# Mutating a nanobody against DivIVA

The target was the cell division protein DivIVA from Bacillales, possibly just one domain of it: MSKIYFTLEEANELLPTLEKELAELQQLRKEFQYKSKQLKKIKESTFHHLQTETDSVFMKESELEFLEIQAQLHVYNIEASGAQLKNIEMGLLDFPAIIQGEEVLLCWKQGESEITHFHGEDEGYTGRKPIDE

The starting nanobody (VHH) was: EVQLVESGGGLVQPGGSLTLSCAASGSSFSDYTFAWYRQAPGKKRELVAGILASGGTKYMDSVKGRFTISRDNAKNSVYLQMNSLRAEDTAVYYCAAIPRGLFFDAYWGQGTLVTVSS

Here is the predicted structure of the unmutated complex.
């Protein structure tokens, strides 16, 4: 396993940077979803044979593909830090760590000022526990 | 399942030119969108240029007019022609193949170093 293990302090120091990447990724995903919905409406229209509508479909498809290119940069930047992107919409990041000799995941949800919880690899967000002495 | 190998990097003077190549192996080359990214030491990776399966292209503002991305589906290759190089273009350049509609995964090459120095 080529994991980067974090102390709590190291993970917390990354949060401002990673939250910025996550916010950019969330914005791109919202734009992608919106444009995908608009494209679907255009393709289902009975008037799709107009040349201006054909050009509009081509432009919309190109925009979607370029949004994917941009999004991959932010996914890469998050994962290259050693953090694990768990959920884009909820804003969930996990950080591999070792607590009392055990491998765990420090768990951060967007909106939290710092990391306060962890969980085992199989437990996820709903199974997370507070970090205590 | 897609493997990408970049080449063509090297040392060049400011104002010079280089052509980077990205050779792809595996199936479905013509279905992929490709992009060039770069990463300077101590900095985050950034998008340089992208080329769609359809052939449409897009460039970051700082390279418009100087860099040209192209693809040759018959040779399973993507190219980045870099002209009027500047010191700030010094970086490791990475090729990526992006499956359409998958928002999460890209295939990355291992990178080729470009150094612009007088």
């Amino acid at each position: 396993m080529s994991k980067i293990y974090f102390t709590l302090e190291e993970a917390n120091e990354l949060l401002p940077t990673l939250e910025k990447e996550l916010a950019e990724l969330q914005q791109l995903r919202k734009e992608f979803q919106y444009k995908s919905k608009q494209l679907k409406k255009i393709k289902e229209s009975t008037f799709h044979h107009l040349q201006t509508e054909t050009d509009s479909v081509f432009m919309k498809e190109s925009e979607l593909e370029f949004l994917e290119i941009q999004a991959q940069l932010h996914v890469y930047n998050i994962e290259a830090s050693g953090a694990q992107l768990k959920n884009i919409e909820m804003g969930l990041l996990d950080f591999p760590a070792i607590i009392q000799g055990e491998e765990v995941l420090l768990c951060w949800k967007q909106g939290e000022s710092e990391i306060t919880h962890f969980h085992g690899e199989d437990e996820g967000y709903t199974g997370r526990k507070p970090i205590d002495e | 399942e897609v493997q990408l190998v970049e080449s063509g990097g090297g040392l060049v003077q400011p104002g010079g030119s280089l052509t980077l190549s990205c050779a792809a192996s595996g199936s479905s080359f013509s279905d992929y969108t490709f992009a060039w990214y770069r990463q300077a030491p101590g900095k985050k990776r950034e998008l340089v240029a992208g080329i769609l399966a359809s052939g449409g292209t897009k460039y970051m503002d700082s390279v418009k007019g100087r860099f040209t991305i192209s693809r040759d589906n018959a040779k399973n290759s993507v190219y980045l022609q870099m002209n009027s190089l500047r010191a700030e273009d010094t970086a490791v350049y990475y090729c990526a193949a992006i499956p359409r509609g998958l928002f999460f995964d890209a295939y990355w090459g291992q990178g080729t170093l470009v150094t612009v120095s007088s």

Numbering runs sequentially along each chain, without an antibody scheme. The site was mostly helical. Target I69 met binder T33, A35, L47 and I98, while target L73 and Y76 lay against the framework. CDR2 covered target F58, S62 and F66. CDR3 reached target E65, E68 and Q72, and set its F103 against target L28, R29, F32 and A71.

All structures and outcomes here were computed, with no experiment to confirm them. Each candidate was built on and compared with the best design so far, called the working design.

## L102S

In the L102S variant, predicted binding was stronger than in the starting design. The CDR3 leucine had only grazed target E68, whereas the backbones of binder S102 and F103 now both hydrogen-bonded to it. That may have outweighed the packing lost between F103 and target E68, and between binder W108 and target Y76. The mutation was kept.

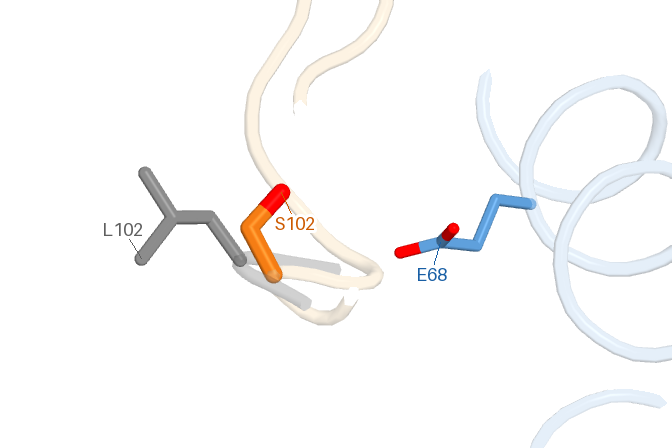
L102S beside target E68, with the old side chain gray, the new one orange and target residues blue. These views use one predicted model apiece and draw its polar contacts as dashes; a bond that most other predictions lack is treated as absent in the text.

## G101S

The prediction for G101S had binding sharply down. Binder position 101 lost steady contact with the target, and the backbone hydrogen bonds from positions 101 through 103 to target E68 disappeared. Glycine probably allowed a loop shape that serine could not easily adopt. G101 stayed.

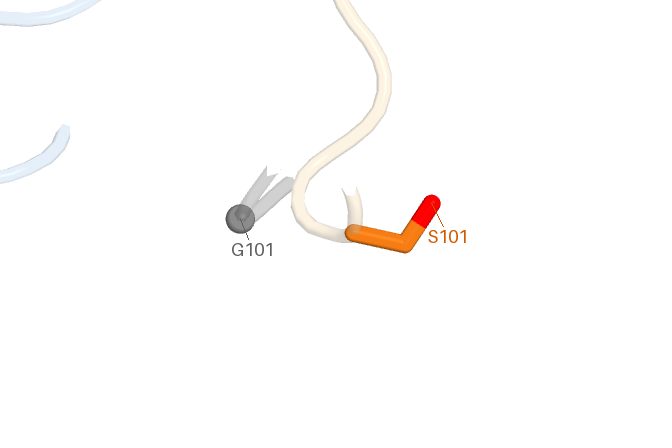
G101S, with the old binder laid onto the new pose and no target residue near enough to draw.

## R100K

If I had to sum up the predicted effect of R100K in a word, it'd be neutral. At this CDR3 position, lysine reproduced arginine's packing and salt bridge with target E65, suggesting that either positive side chain would serve. The working design kept R100.

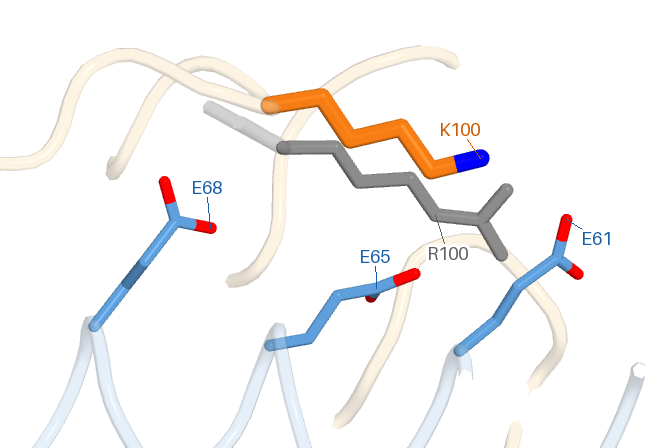
R100K with target E61, E65 and E68.

## S102H

Relative to the working design, S102H was predicted to be neutral for binding. Histidine made the same hydrogen bond to target E68 as serine. That bond came from the backbone, which may explain why such different side chains fared alike. The candidate was not adopted.

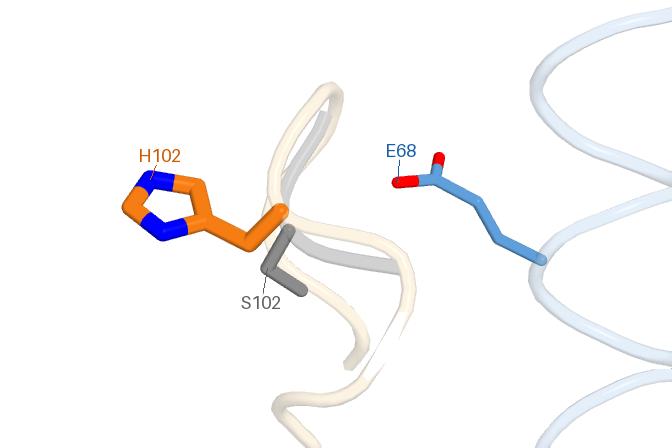
S102H next to target E68.

## G50L

In the G50L variant, modelled binding was far weaker than in the working design. This CDR2 glycine had lightly touched target I69, and with leucine the nanobody could not be placed reliably. Crowding against I69 is a plausible cause, though no dependable contacts were available to show it. G50 was retained.

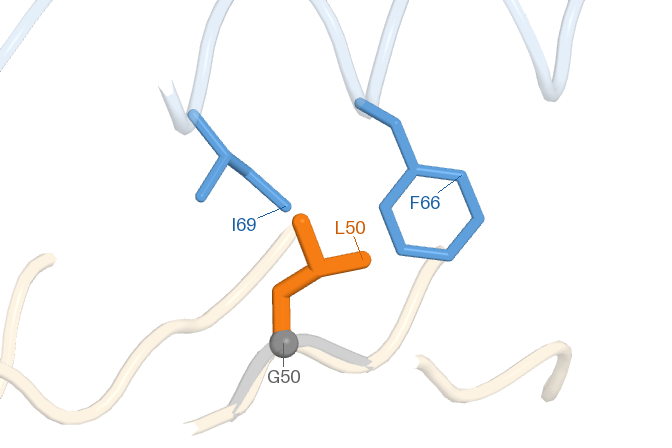
G50L laid onto the earlier design's pose, with target F66 and I69.

## A106V

The computed call for A106V was that binding fell steeply. The CDR3 alanine had rested against target Q72, while the valine candidate gave no trustworthy binding arrangement. A branched side chain may have been too bulky so close to Q72. The mutation was dropped.

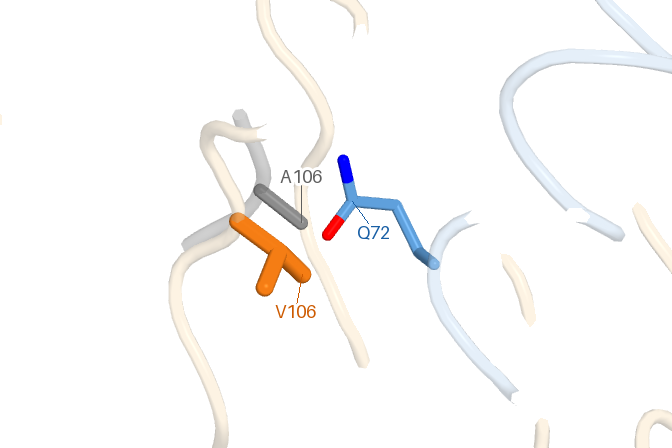
A106V beside target Q72.

## F103I

In a word, the prediction for F103I was worse. Phenylalanine had nestled among target L25, L28, R29, F32, A71 and I88, but isoleucine packed only against E68 and A71. Binder positions 102 and 103 also lost their backbone bonds to target E68, although binder W108 regained target Y76. The shorter side chain apparently could not span this largely hydrophobic patch, and F103 stayed.

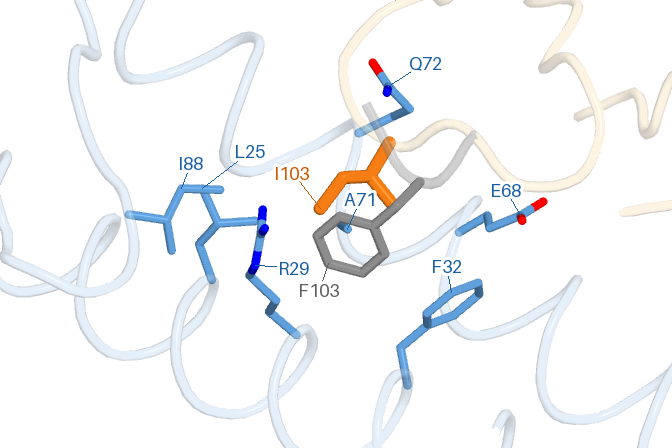
F103I among target L25, R29, F32, E68, A71, Q72 and I88.

## A106G

A106G was predicted to benefit binding relative to the working design. Alanine's packing against target Q72 gave way to a backbone hydrogen bond from glycine, while binder F103 lost its own bond to Q72. Binder W108 also recovered its contact with target Y76. Removing the methyl group may have let the end of CDR3 settle better against the helix. This became the working design.

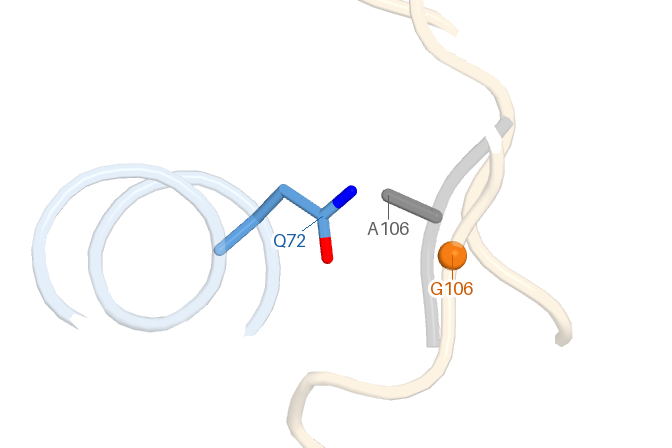
A106G next to target Q72.

## R100Q

In the R100Q variant, the association with the target was predicted to be far weaker. In the working design, arginine formed salt bridges with target E61 and E65. Glutamine still touched and hydrogen-bonded to E65, but carried no charge. Together with the tolerated lysine, this suggested that positive charge mattered beside these glutamates. R100 remained.

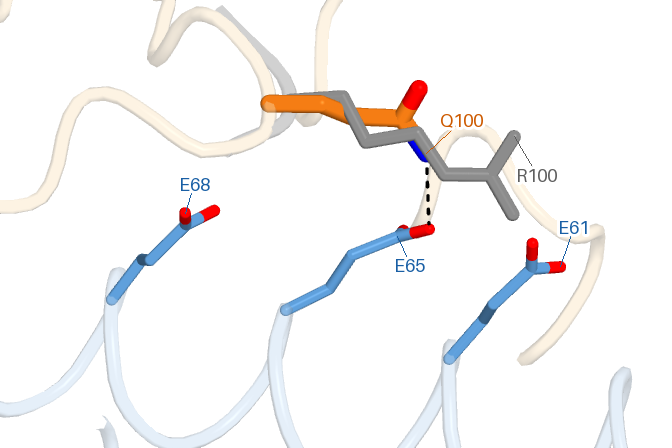
R100Q with target E61, E65 and E68.

## L52T/S102H/F104T

For L52T/S102H/F104T, the computed call was that binding went up. In CDR2, T52 kept leucine's contacts with target S62 and E65 and added F66. In CDR3, H102 preserved the backbone bond to target E68, while T104 held on to target V75 but gave up A71 and I88.

Elsewhere, binder Y37 and L47 stopped packing against target I69 and F66, respectively, and binder S54 lost a backbone bond to target E65. The contacts did not readily explain the gain, and no single mutation can take credit, though S102H alone had been neutral earlier. All three were carried forward.

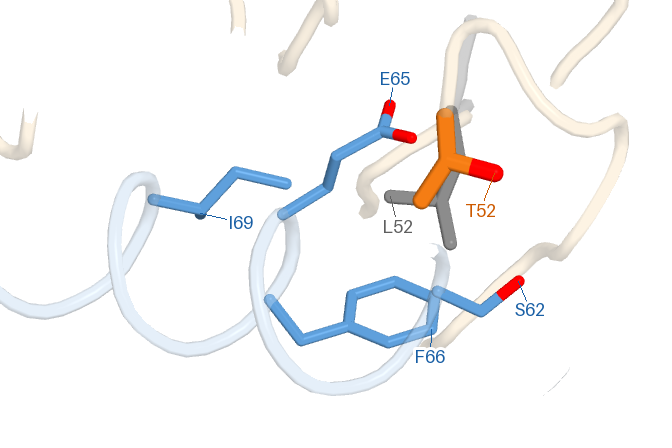
L52T with target S62, E65, F66 and I69.

## T52R/S54W/G56W

Summed up briefly, T52R/S54W/G56W was predicted to be far worse. Binder R52 gained salt bridges to target E61 and E65 and a hydrogen bond to S62. Binder W56 spread across target F58, M59, S62 and F66, while binder W54 merely brushed F58.

However, binder A53 lost its backbone bond to target E65, and binder I98 came off target I69. The added CDR2 bulk may have disturbed the existing fit, but the blame cannot be assigned to one mutation. None was kept.

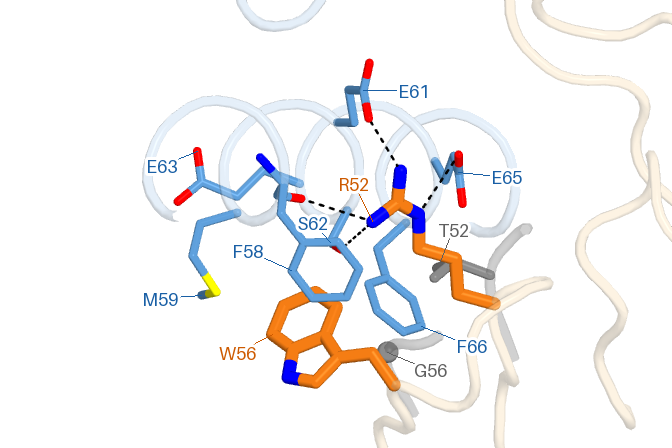
T52R and G56W with target residues including F58, M59, E61, S62, E65 and F66.

## G56A

G56A was expected to be beneficial for binding, compared with the working design. Glycine had scarcely reached target F66, whereas alanine packed against it. A methyl group seemingly supplied useful hydrophobic contact without disturbing its neighbours. A56 joined the working design.

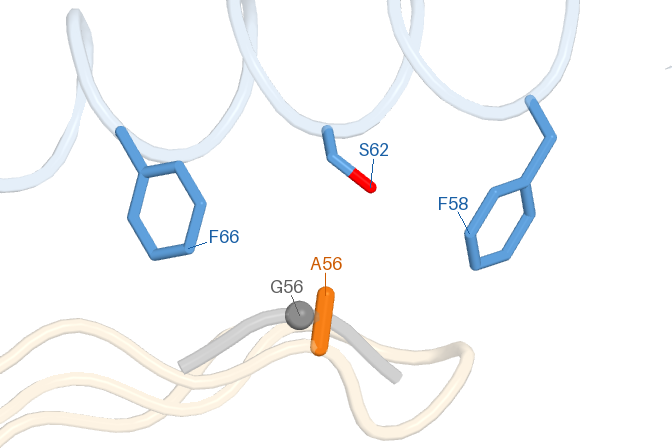
G56A near target F58, S62 and F66.

## G106A

In the G106A variant, predicted binding was about as strong as in the working design. The reversion traded the backbone bond to target Q72 for packing, and binder W108 again lost target Y76. The contacts did not explain why glycine's earlier advantage had faded, though the intervening mutations may have played a part. G106 stayed.

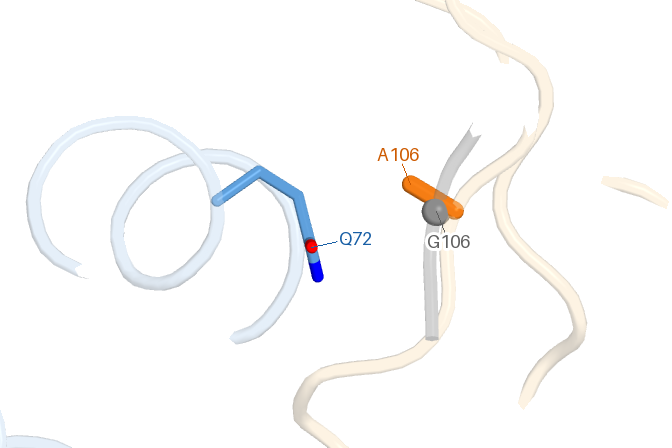
G106A beside target Q72.

## K58P

The prediction for K58P had binding down. Both lysine and proline at this CDR2 position lay against target F66. Binder T52 and S54 gained hydrogen bonds to target E65 and S62, respectively, but T52 left F66 and binder T33 lost its bond to E65. Proline's constrained backbone may have shifted the surrounding residues. K58 was retained.

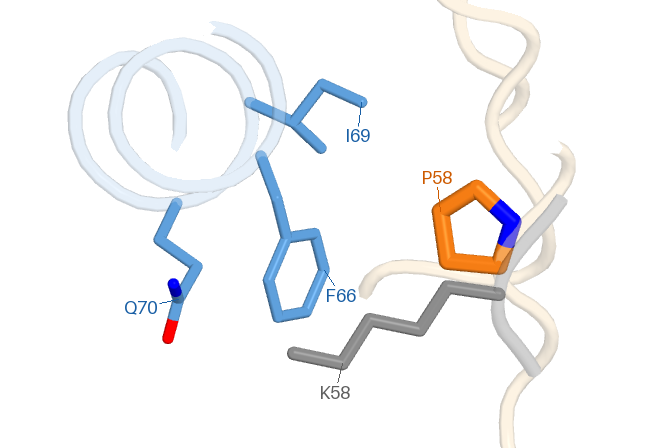
K58P with target F66, I69 and Q70.

## F103M

My one word for the modelled effect of F103M would be worse. Methionine still reached target L28, R29, F32 and A71 but missed L25 and I88, and its backbone bonded to target Q72 instead of E68. Like isoleucine, it seemed an incomplete substitute for the broad aromatic ring. F103 was kept.

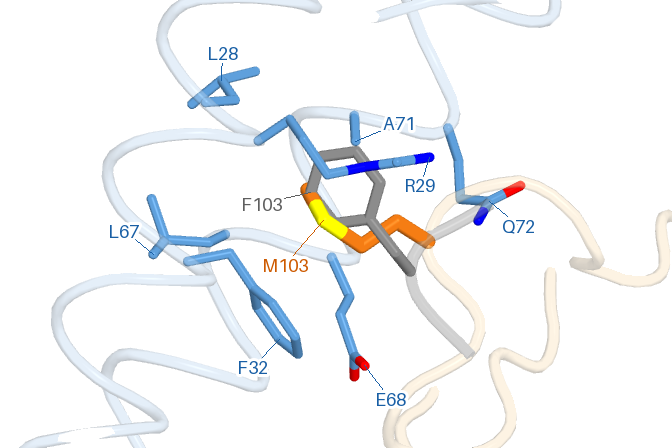
F103M among target L28, R29, F32, L67, E68, A71 and Q72.

## The resulting design

The best design overall was the G56A candidate, which differed from the start by L52T/G56A/L102H/F104T/A106G. It was predicted to bind far better than the starting nanobody, with a confidently modelled interface.

Its sequence was: EVQLVESGGGLVQPGGSLTLSCAASGSSFSDYTFAWYRQAPGKKRELVAGITASGATKYMDSVKGRFTISRDNAKNSVYLQMNSLRAEDTAVYYCAAIPRGHFTDGYWGQGTLVTVSS

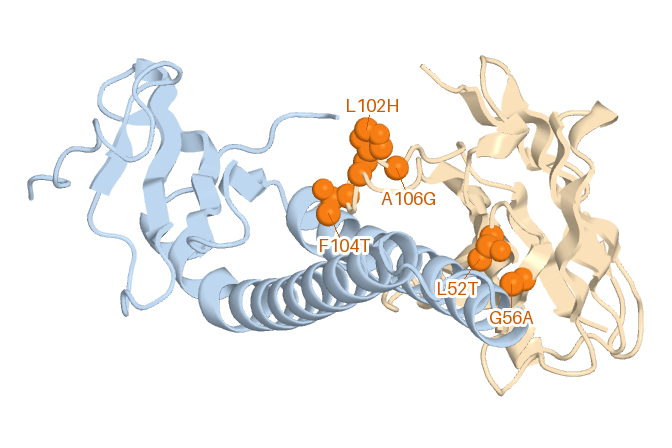
The whole final complex, with the target pale blue, the binder pale orange and side chains that differ from the start as orange spheres.

## What this target wants from a binder

In CDR3, the predictions favored phenylalanine at 103 for the patch around target L25, L28, F32 and I88, and arginine or lysine at 100 near target E65, although the final model showed only packing there. They also favored backbone hydrogen bonds to target E68, with glycine at binder 101 and serine or histidine at 102. Binder 106, facing target Q72, did best with glycine or alanine.

In CDR2, they favored small residues: glycine at 50 beside target I69 and alanine at 56 against target F66. Threonines at binder 52 and 104 were supported only as part of a combination. Binder T33, A35, Y37, R45, L47, I98 and W108 covered the stripe of target I69, L73 and Y76, and binder K44 paired with target E21, but none of these was varied.

The predictions argued against leucine at binder 50, valine at 106, serine at 101, proline at 58, uncharged glutamine at 100, aliphatic replacements for F103, and loading CDR2 with several large side chains at once.